The target is a polymerase beta nucleotidyltransferase domain-containing protein from Bacillota.

Target sequence: MNIDKDKVNKIIQFLTGNIEPYLIYLFGTSVNGIFREDSDIDIAFISDSNTTDYEIFMLAQKLANILKRDVDLINLKKASTVFRIQVIAKGEKIYCSDNKRRAYFEMYAFKDYATLNEEREIVLKNIKKRGKIYE

Starting nanobody binder: QVQLVESGGGLVQAGGSLRLSCAASGFSSRIIIMAWYRQAPGKQRELVAAILSDGPTDYADFVKGRFTISRGNAKNTVYLQMNSLSVEDTAVYYCATLDLRPDGSGYVYWGQGTQVTVSS

In silico complex, binder last:
Amino acid sequence: MNIDKDKVNKIIQFLTGNIEPYLIYLFGTSVNGIFREDSDIDIAFISDSNTTDYEIFMLAQKLANILKRDVDLINLKKASTVFRIQVIAKGEKIYCSDNKRRAYFEMYAFKDYATLNEEREIVLKNIKKRGKIYE
Amino acid sequence: QVQLVESGGGLVQAGGSLRLSCAASGFSSRIIIMAWYRQAPGKQRELVAAILSDGPTDYADFVKGRFTISRGNAKNTVYLQMNSLSVEDTAVYYCATLDLRPDGSGYVYWGQGTQVTVSS
């Protein structure tokens, strides 16, 4: 993990105090690649609260002031199938208060992704078949 | 080369048991989930069981306690112990996992499958 522990603790304290998440991931350059002074901090979460897009934007601005970095704060409840699986596979889990729901979320995200991948393969086969015939 | 190799399928009488194995090799990153799926002729592929790298499991409703998914020792191996088999369990059983490419795209990798045939 490329981000220091002090920032990680501030992220956890801030989010648990404001939206009571049960799961938080870091992703992007905070976990992979080169983390620089001007790097964004990419955070994904799941919470029981019904946080609006406006509330998430305002929380991200407050957290950015705390961290002295731009913050991207993503609600995984509203994220796409592809985005969820990328966060699970490439991100780092920094907080979990409910291991049972975390396991369910991760398994369900994989299941959805496997279904999407199968459908995509069917479409790709059909495109290749058409290309062969009409090219 | 990424490979998933299933084994342990075969012909078994109703009420009998089989143990399936899946060995994964050639993956560039730690495998976070492994799963068993099955497909009967003319039907869609359906999840049977899944296991996360840290132990949690999930089962399809039709399993009804008859099957158990487990991980092998330190290797990327998963097992499916199938008990109390019925004719409705006849299918090709596939192992599945996720492998991510360096550019952040991911694929579900499927094994070649192992046939399970339950005779009445």

Every structure and binding outcome described here is a computed prediction, and none has been measured in an experiment.

## Mutant 1: G106L

In the binder's CDR3, G106 makes a backbone hydrogen bond to target Y113. What happens when this glycine becomes a leucine?

Result: Predicted binding is greatly improved, and G106L is carried forward. L106 keeps the hydrogen bond and settles against target I85, Q86, A89 and Y113, probably filling a largely hydrophobic patch that glycine leaves bare. Contacts also shift elsewhere, including a new salt bridge from binder R45 to target E118.

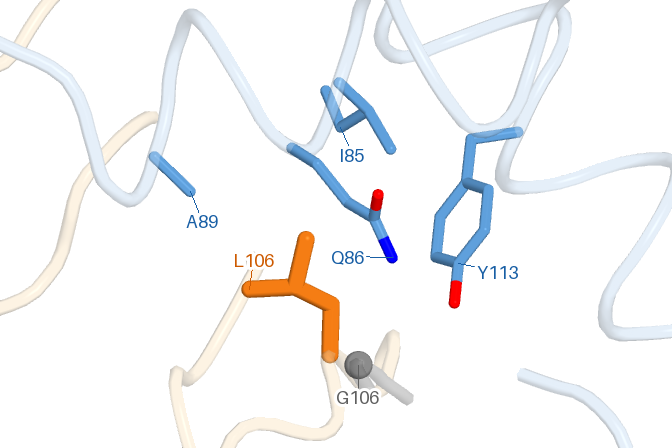
G106L beside target I85, Q86, A89 and Y113, with the old side chain in gray, the new one in orange and target residues in blue. In every panel, a dashed line is a polar contact in that particular model; the description keeps to bonds found in a majority of the models.

## Mutant 2: R101Y+Y107P

Also in CDR3, R101 has no steady contact with the target, and Y107 only grazes target N117. Does it matter if they become tyrosine and proline?

Result: The pair comes out ahead in the prediction and joins the best design so far. Neither new residue holds a steady target contact, so contacts do not explain the gain. Proline may stiffen the loop, but neither mutation can be credited alone.

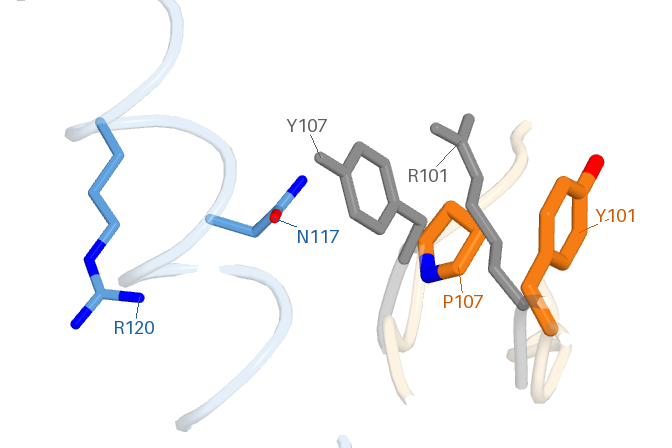
R101Y+Y107P, shown with target N117 and R120.

## Mutant 3: I32V

I32, in CDR1, rests against target A89. What follows from shortening it by one carbon, to valine?

Result: The mutation is predicted to be neutral, and the binder keeps I32. Valine still reaches target A89, which suggests that the extra carbon adds little.

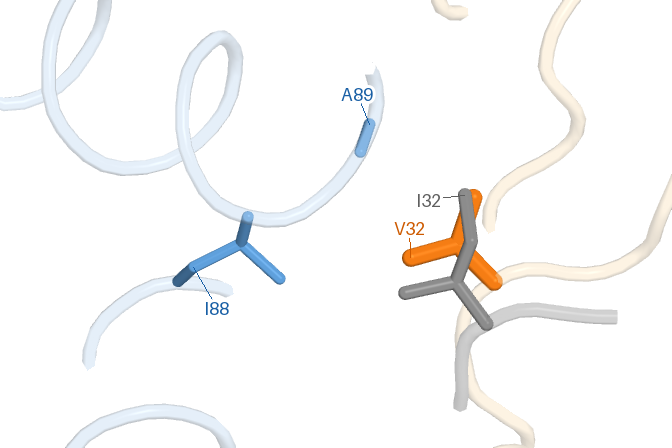
I32V next to target I88 and A89.

## Mutant 4: G104Y

In the best design so far, the backbone of CDR3 residue G104 forms a hydrogen bond with target K90. How does a tyrosine fare in its place?

Result: G104Y is expected to hurt and is set aside. The hydrogen bond survives and the ring adds contact with target K90, so the contacts alone do not account for the loss. The loop may need a backbone shape that glycine adopts more easily.

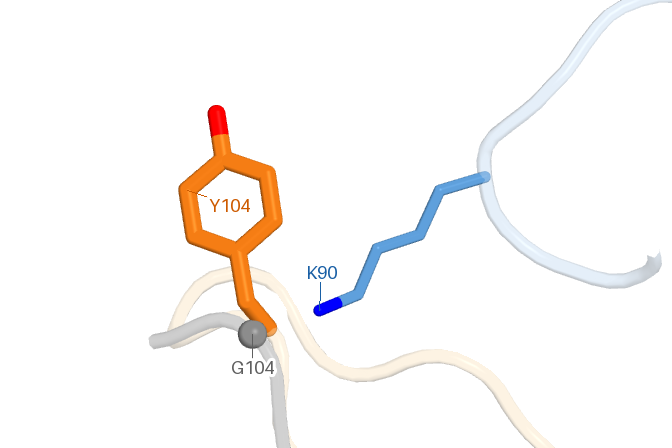
G104Y with target K90.

## Mutant 5: D58L

CDR2 residue D58 lies against target A103, Y104 and M107, a mostly nonpolar surface. What does leucine, uncharged and somewhat larger, do here?

Result: Predicted binding is reduced, and D58 stays. Leucine touches target Y104 and M107 but loses A103, while binder A35, L47 and L52 lose their respective contacts with target F110, Y108 and R102. The added bulk may nudge the two surfaces apart.

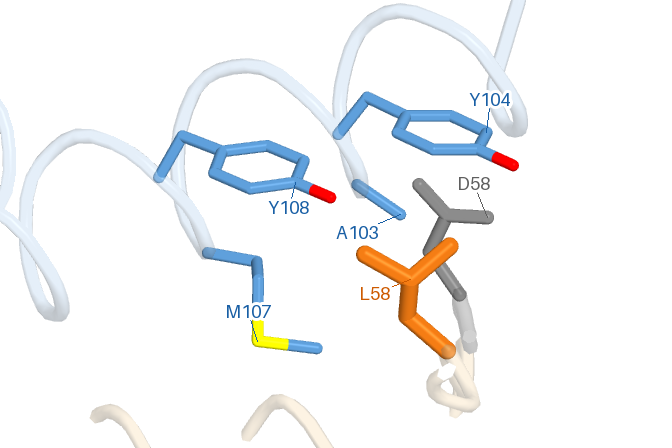
D58L facing target A103, Y104, M107 and Y108.

## Mutant 6: P56E+L106V

Binder P56, in CDR2, touches target N99, while binder L106 covers target I85, Q86, A89 and Y113. What if the first becomes glutamate and the second valine?

Result: This mutant falls far behind in the prediction and is dropped. E56 still meets target N99, and V106 keeps the backbone hydrogen bond but no longer reaches target Q86. A less complete fit at 106 or the loss of proline's rigidity could be responsible, and the two cannot be separated here.

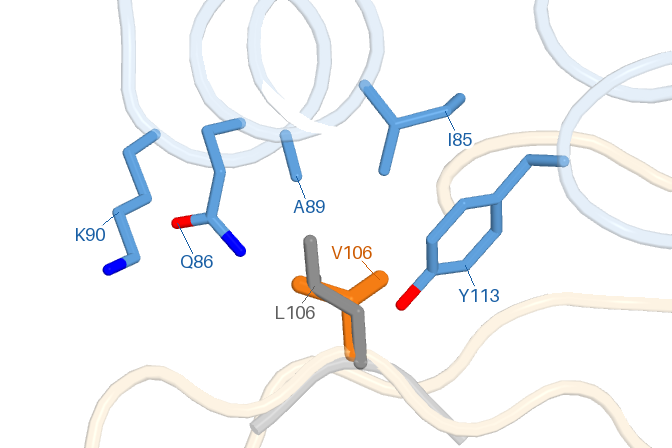
L106V among target I85, Q86, A89, K90 and Y113.

## Mutant 7: G104I

Binder G104 meets target K90 through a backbone hydrogen bond. Does branched, aliphatic isoleucine behave any differently from tyrosine at this position?

Result: G104I is predicted to destabilize the complex severely, so glycine remains. The backbone hydrogen bond moves to target Q86, and binder L100 slides from target K90 to A89. The loop appears to rearrange, which fits a need for glycine's freedom, since a beta-branched residue restricts the backbone even more than tyrosine does.

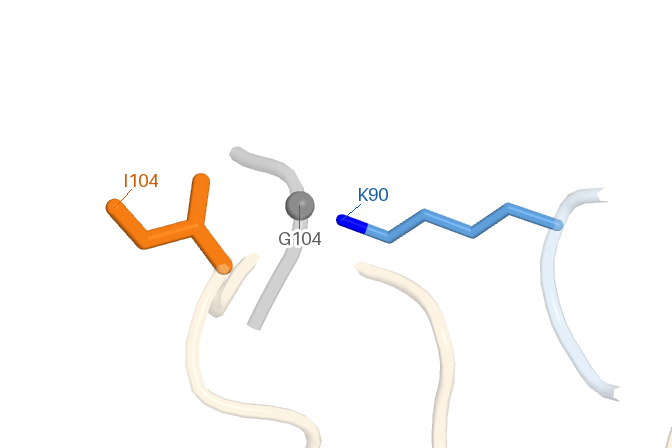
G104I near target K90.

## Mutant 8: V108A

V108, in CDR3, nestles against F110, Y113, A114 and N117 on a target helix. What is the effect of trimming it to alanine?

Result: Predicted binding is sharply reduced, and V108 is retained. Alanine manages only a glancing contact with target N117. Binder W110 now touches target A114, but that apparently cannot replace the hydrophobic surface that valine buries.

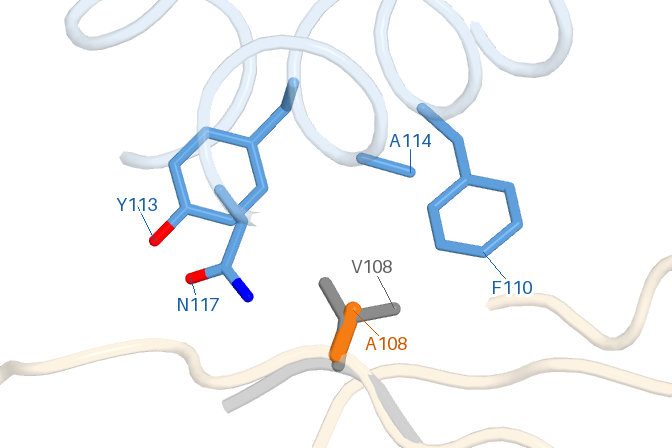
V108A against target F110, Y113, A114 and N117.

## Mutant 9: L52V

In CDR2, L52 contacts target R102, A103 and E106. How does the complex respond to the shorter valine?

Result: Predicted binding is essentially unchanged, and L52 stays. Valine keeps target A103 and E106 but lets go of R102, which now forms hydrogen bonds with binder S53. One interaction may be offsetting the other.

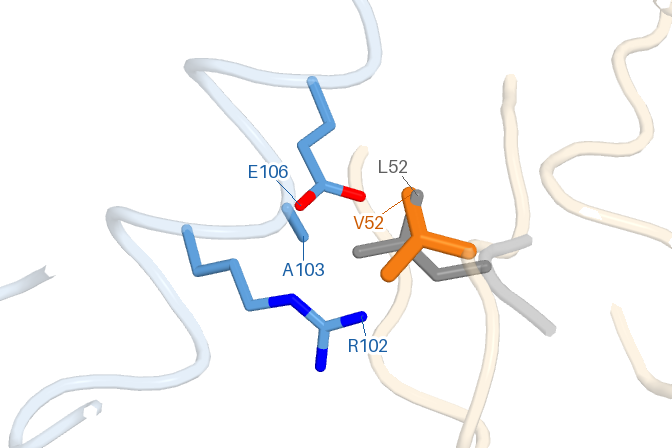
L52V alongside target R102, A103 and E106.

## Mutant 10: D58Y

Binder D58 sits on target A103, Y104 and M107. What would tyrosine bring, with an aromatic ring and a hydroxyl group?

Result: The mutation is predicted to be strongly deleterious and is not kept. Y58 gains a hydrogen bond to target Y108 but loses touch with A103, and binder L47 and L52 part from target Y108 and R102, respectively. As with leucine, the likely trouble is size, at a cost that the new bond does not repay.

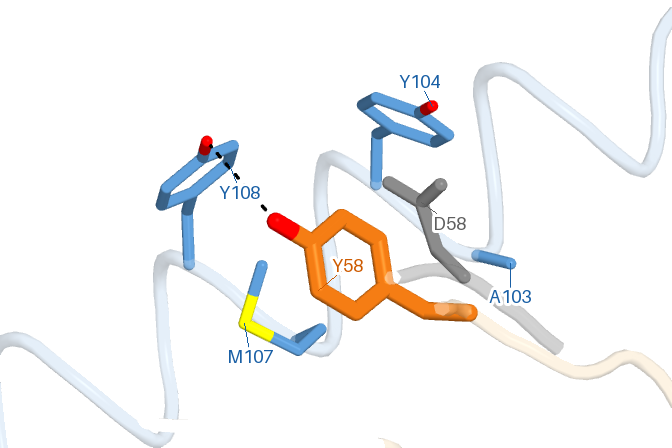
D58Y with target A103, Y104, M107 and Y108.

## Mutant 11: D54R

D54, in CDR2, forms a salt bridge with target R102. What happens if arginine reverses its charge?

Result: D54R comes out behind in the prediction, leaving aspartate in place. The salt bridge is gone, and the arginine merely brushes target G91, E92 and R102. Binder L52 also loses target R102 and A103. New contacts elsewhere, such as binder P56 with target R102, seem too little to make up for the lost charge pair.

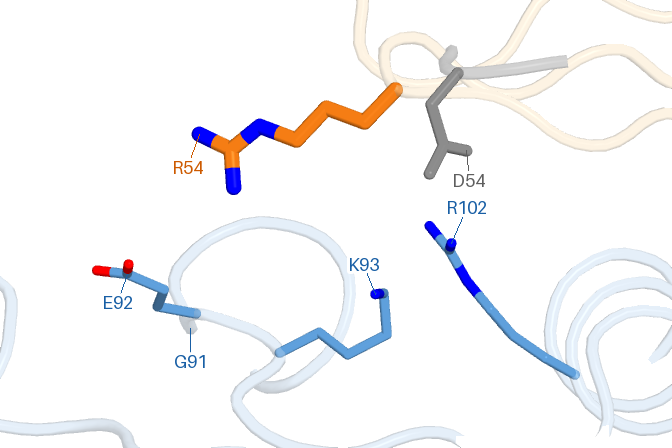
D54R near target G91, E92, K93 and R102.

## Mutant 12: D54Q

Suppose instead that binder D54, the salt-bridge partner of target R102, becomes glutamine. Can a neutral polar side chain do the same job?

Result: D54Q is expected to hurt a great deal and is discarded. Glutamine finds no steady partner, binder L52 loses target R102, and binder P56 loses target N99. Taken with D54R, this suggests that the negative charge helps hold this part of CDR2 against the target.

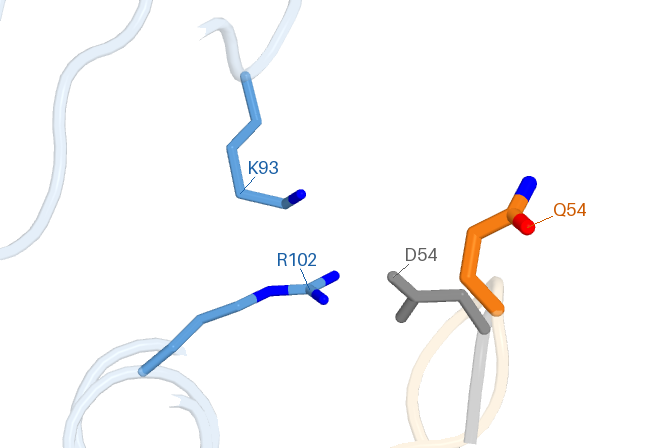
D54Q with target K93 and R102.

## Mutant 13: D58A

Binder position 58 still holds aspartate, in contact with target A103, Y104 and M107. What if it is cut back to alanine?

Result: The mutation is predicted to be beneficial, and D58A enters the best design so far. Alanine keeps the same target neighbors, and the backbone of binder Y59 gains a hydrogen bond to target Y104. A methyl group probably allows a closer approach than leucine or tyrosine, while avoiding the cost of partly burying a charge.

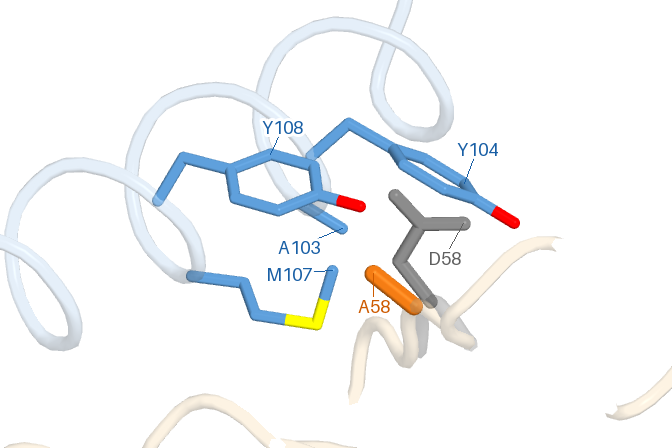
D58A beside target A103, Y104, M107 and Y108.

## Mutant 14: A50V

Another CDR2 alanine, A50, touches target M107. Is there anything to gain or lose by enlarging it to valine?

Result: The mutant finishes about level in the prediction, so A50 is kept. Valine still contacts target M107. Binder Y37 picks up target F110 while binder L47 gives up target Y108, and these shifts may roughly cancel.

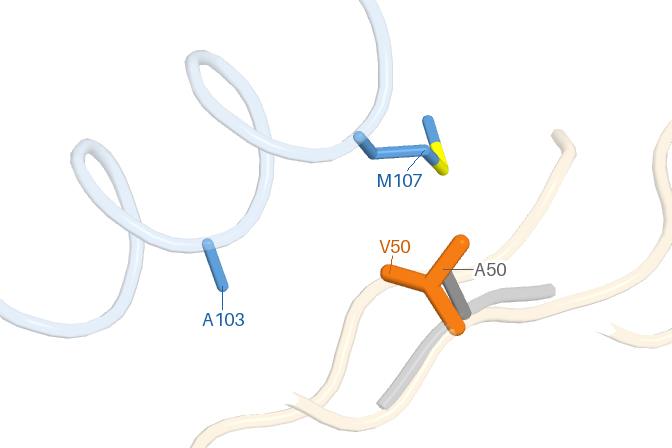
A50V next to target A103 and M107.

## Mutant 15: R30N

R30, in CDR1, makes only faint contact with target A89. What comes of exchanging it for the shorter, uncharged asparagine?

Result: R30N is expected neither to help nor to hurt, and it is not carried forward. Asparagine has no lasting contact with the target, so this position probably contributes little with either residue.

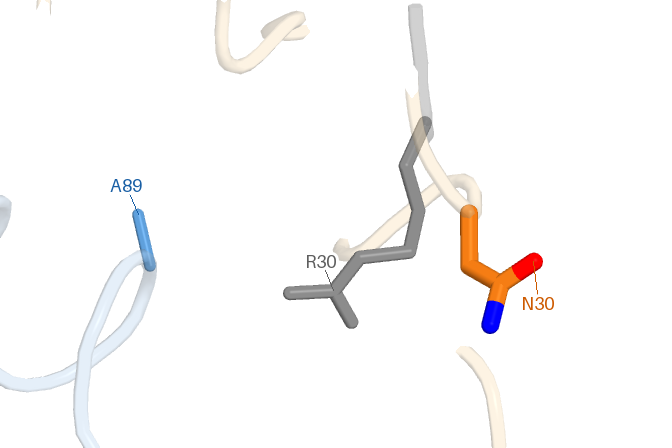
R30N with target A89.

## Mutant 16: A58D+L100R

Binder A58 rests on target A103, Y104 and M107, and CDR3 residue L100 leans on target K90. How does the design fare with aspartate back at 58 and arginine at 100?

Result: The pair is predicted to destabilize the complex, and neither mutation is kept. R100 stays against target K90 and adds a hydrogen bond to target N32. D58 has the same neighbors as alanine, but the backbone bond from binder Y59 to target Y104 disappears. Undoing D58A plausibly explains the loss, leaving the effect of L100R itself unknown.

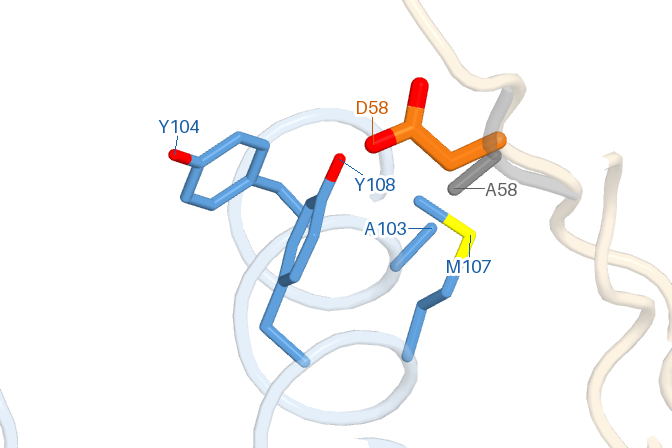
A58D facing target A103, Y104, M107 and Y108.

## Mutant 17: A50Y+A58F

Binder A50 and A58 both touch target M107, and A58 also meets target A103 and Y104. What happens when both alanines become aromatic?

Result: Predicted binding is greatly reduced, and both alanines stay. Y50 reaches target M107, F110 and K111, while F58 keeps target Y104 and M107 but loses A103. Binder framework residue L47 loses target Y108 and K111, and binder L52 loses target R102. The rings probably crowd the interface, though the share of each is unknown.

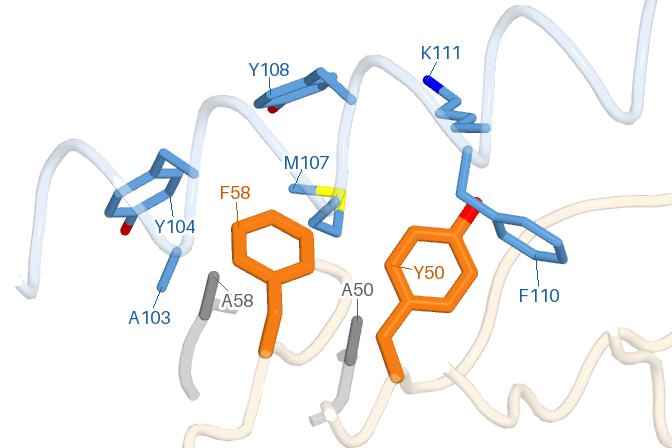
A50Y+A58F among target A103, Y104, M107, Y108, F110 and K111.

## Mutant 18: A58K+L106W

Binder A58 contacts target A103, Y104 and M107, and binder L106 lies across target I85, Q86, A89 and Y113. What do lysine at 58 and tryptophan at 106 do together?

Result: The mutant comes out far behind in the prediction and is not adopted. K58 touches only target M107. W106 keeps the backbone hydrogen bond and contacts target A89, K90 and Y113, but leaves I85 and Q86. Binder L47 also loses target M107 and Y108. Either side chain may be too large for its site, and lysine also brings a charge to a nonpolar surface.

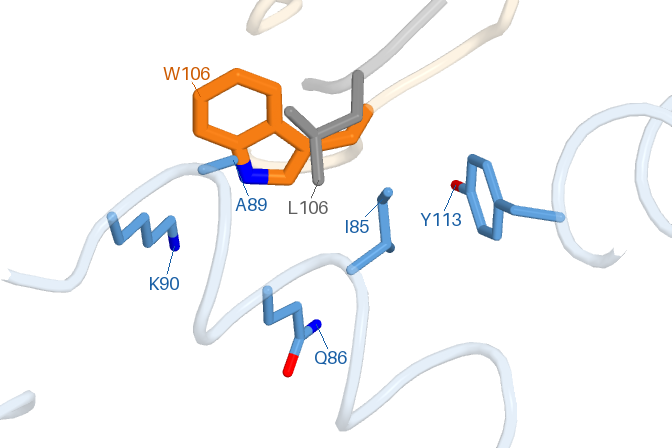
L106W beside target I85, Q86, A89, K90 and Y113.

## The best design overall

The best design carries D58A+R101Y+G106L+Y107P. It comes out far ahead of the starting nanobody in the prediction, and its interface is modelled with confidence.

Final sequence: QVQLVESGGGLVQAGGSLRLSCAASGFSSRIIIMAWYRQAPGKQRELVAAILSDGPTAYADFVKGRFTISRGNAKNTVYLQMNSLSVEDTAVYYCATLDLYPDGSLPVYWGQGTQVTVSS

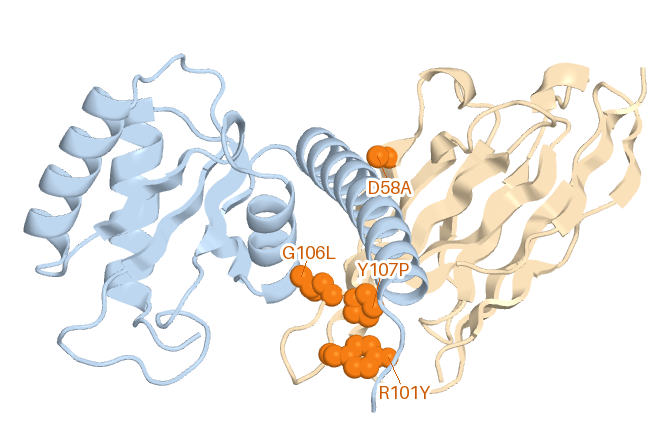
The whole final complex, with the target in pale blue, the binder in pale orange and the side chains that differ from the start as orange spheres.

## What does this target want from a binder?

In CDR3, the predictions favor medium-sized hydrophobic side chains against the target's helices. Leucine at 106 covers target I85, Q86, A89 and Y113, and valine at 108 sits on target F110, Y113 and A114. Having only glycine at 106 or alanine at 108 carries a large predicted cost. Binder position 104, by contrast, does best as glycine, with its backbone bonded to target K90. Binder Y101 and P107 are favored as a pair, despite having no steady target contact.

In CDR2, the predictions favor aspartate at 54, paired with target R102, and a small, uncharged alanine at 58, against target A103, Y104 and M107. There is more latitude at binder positions 32, 50 and 52, where valine leaves predicted binding about the same, as does asparagine at 30.

The changes to avoid in the binder, on these predictions, are bulk at 58, large side chains at 104, loss of the negative charge at 54 and loss of hydrophobic coverage at 106 or 108.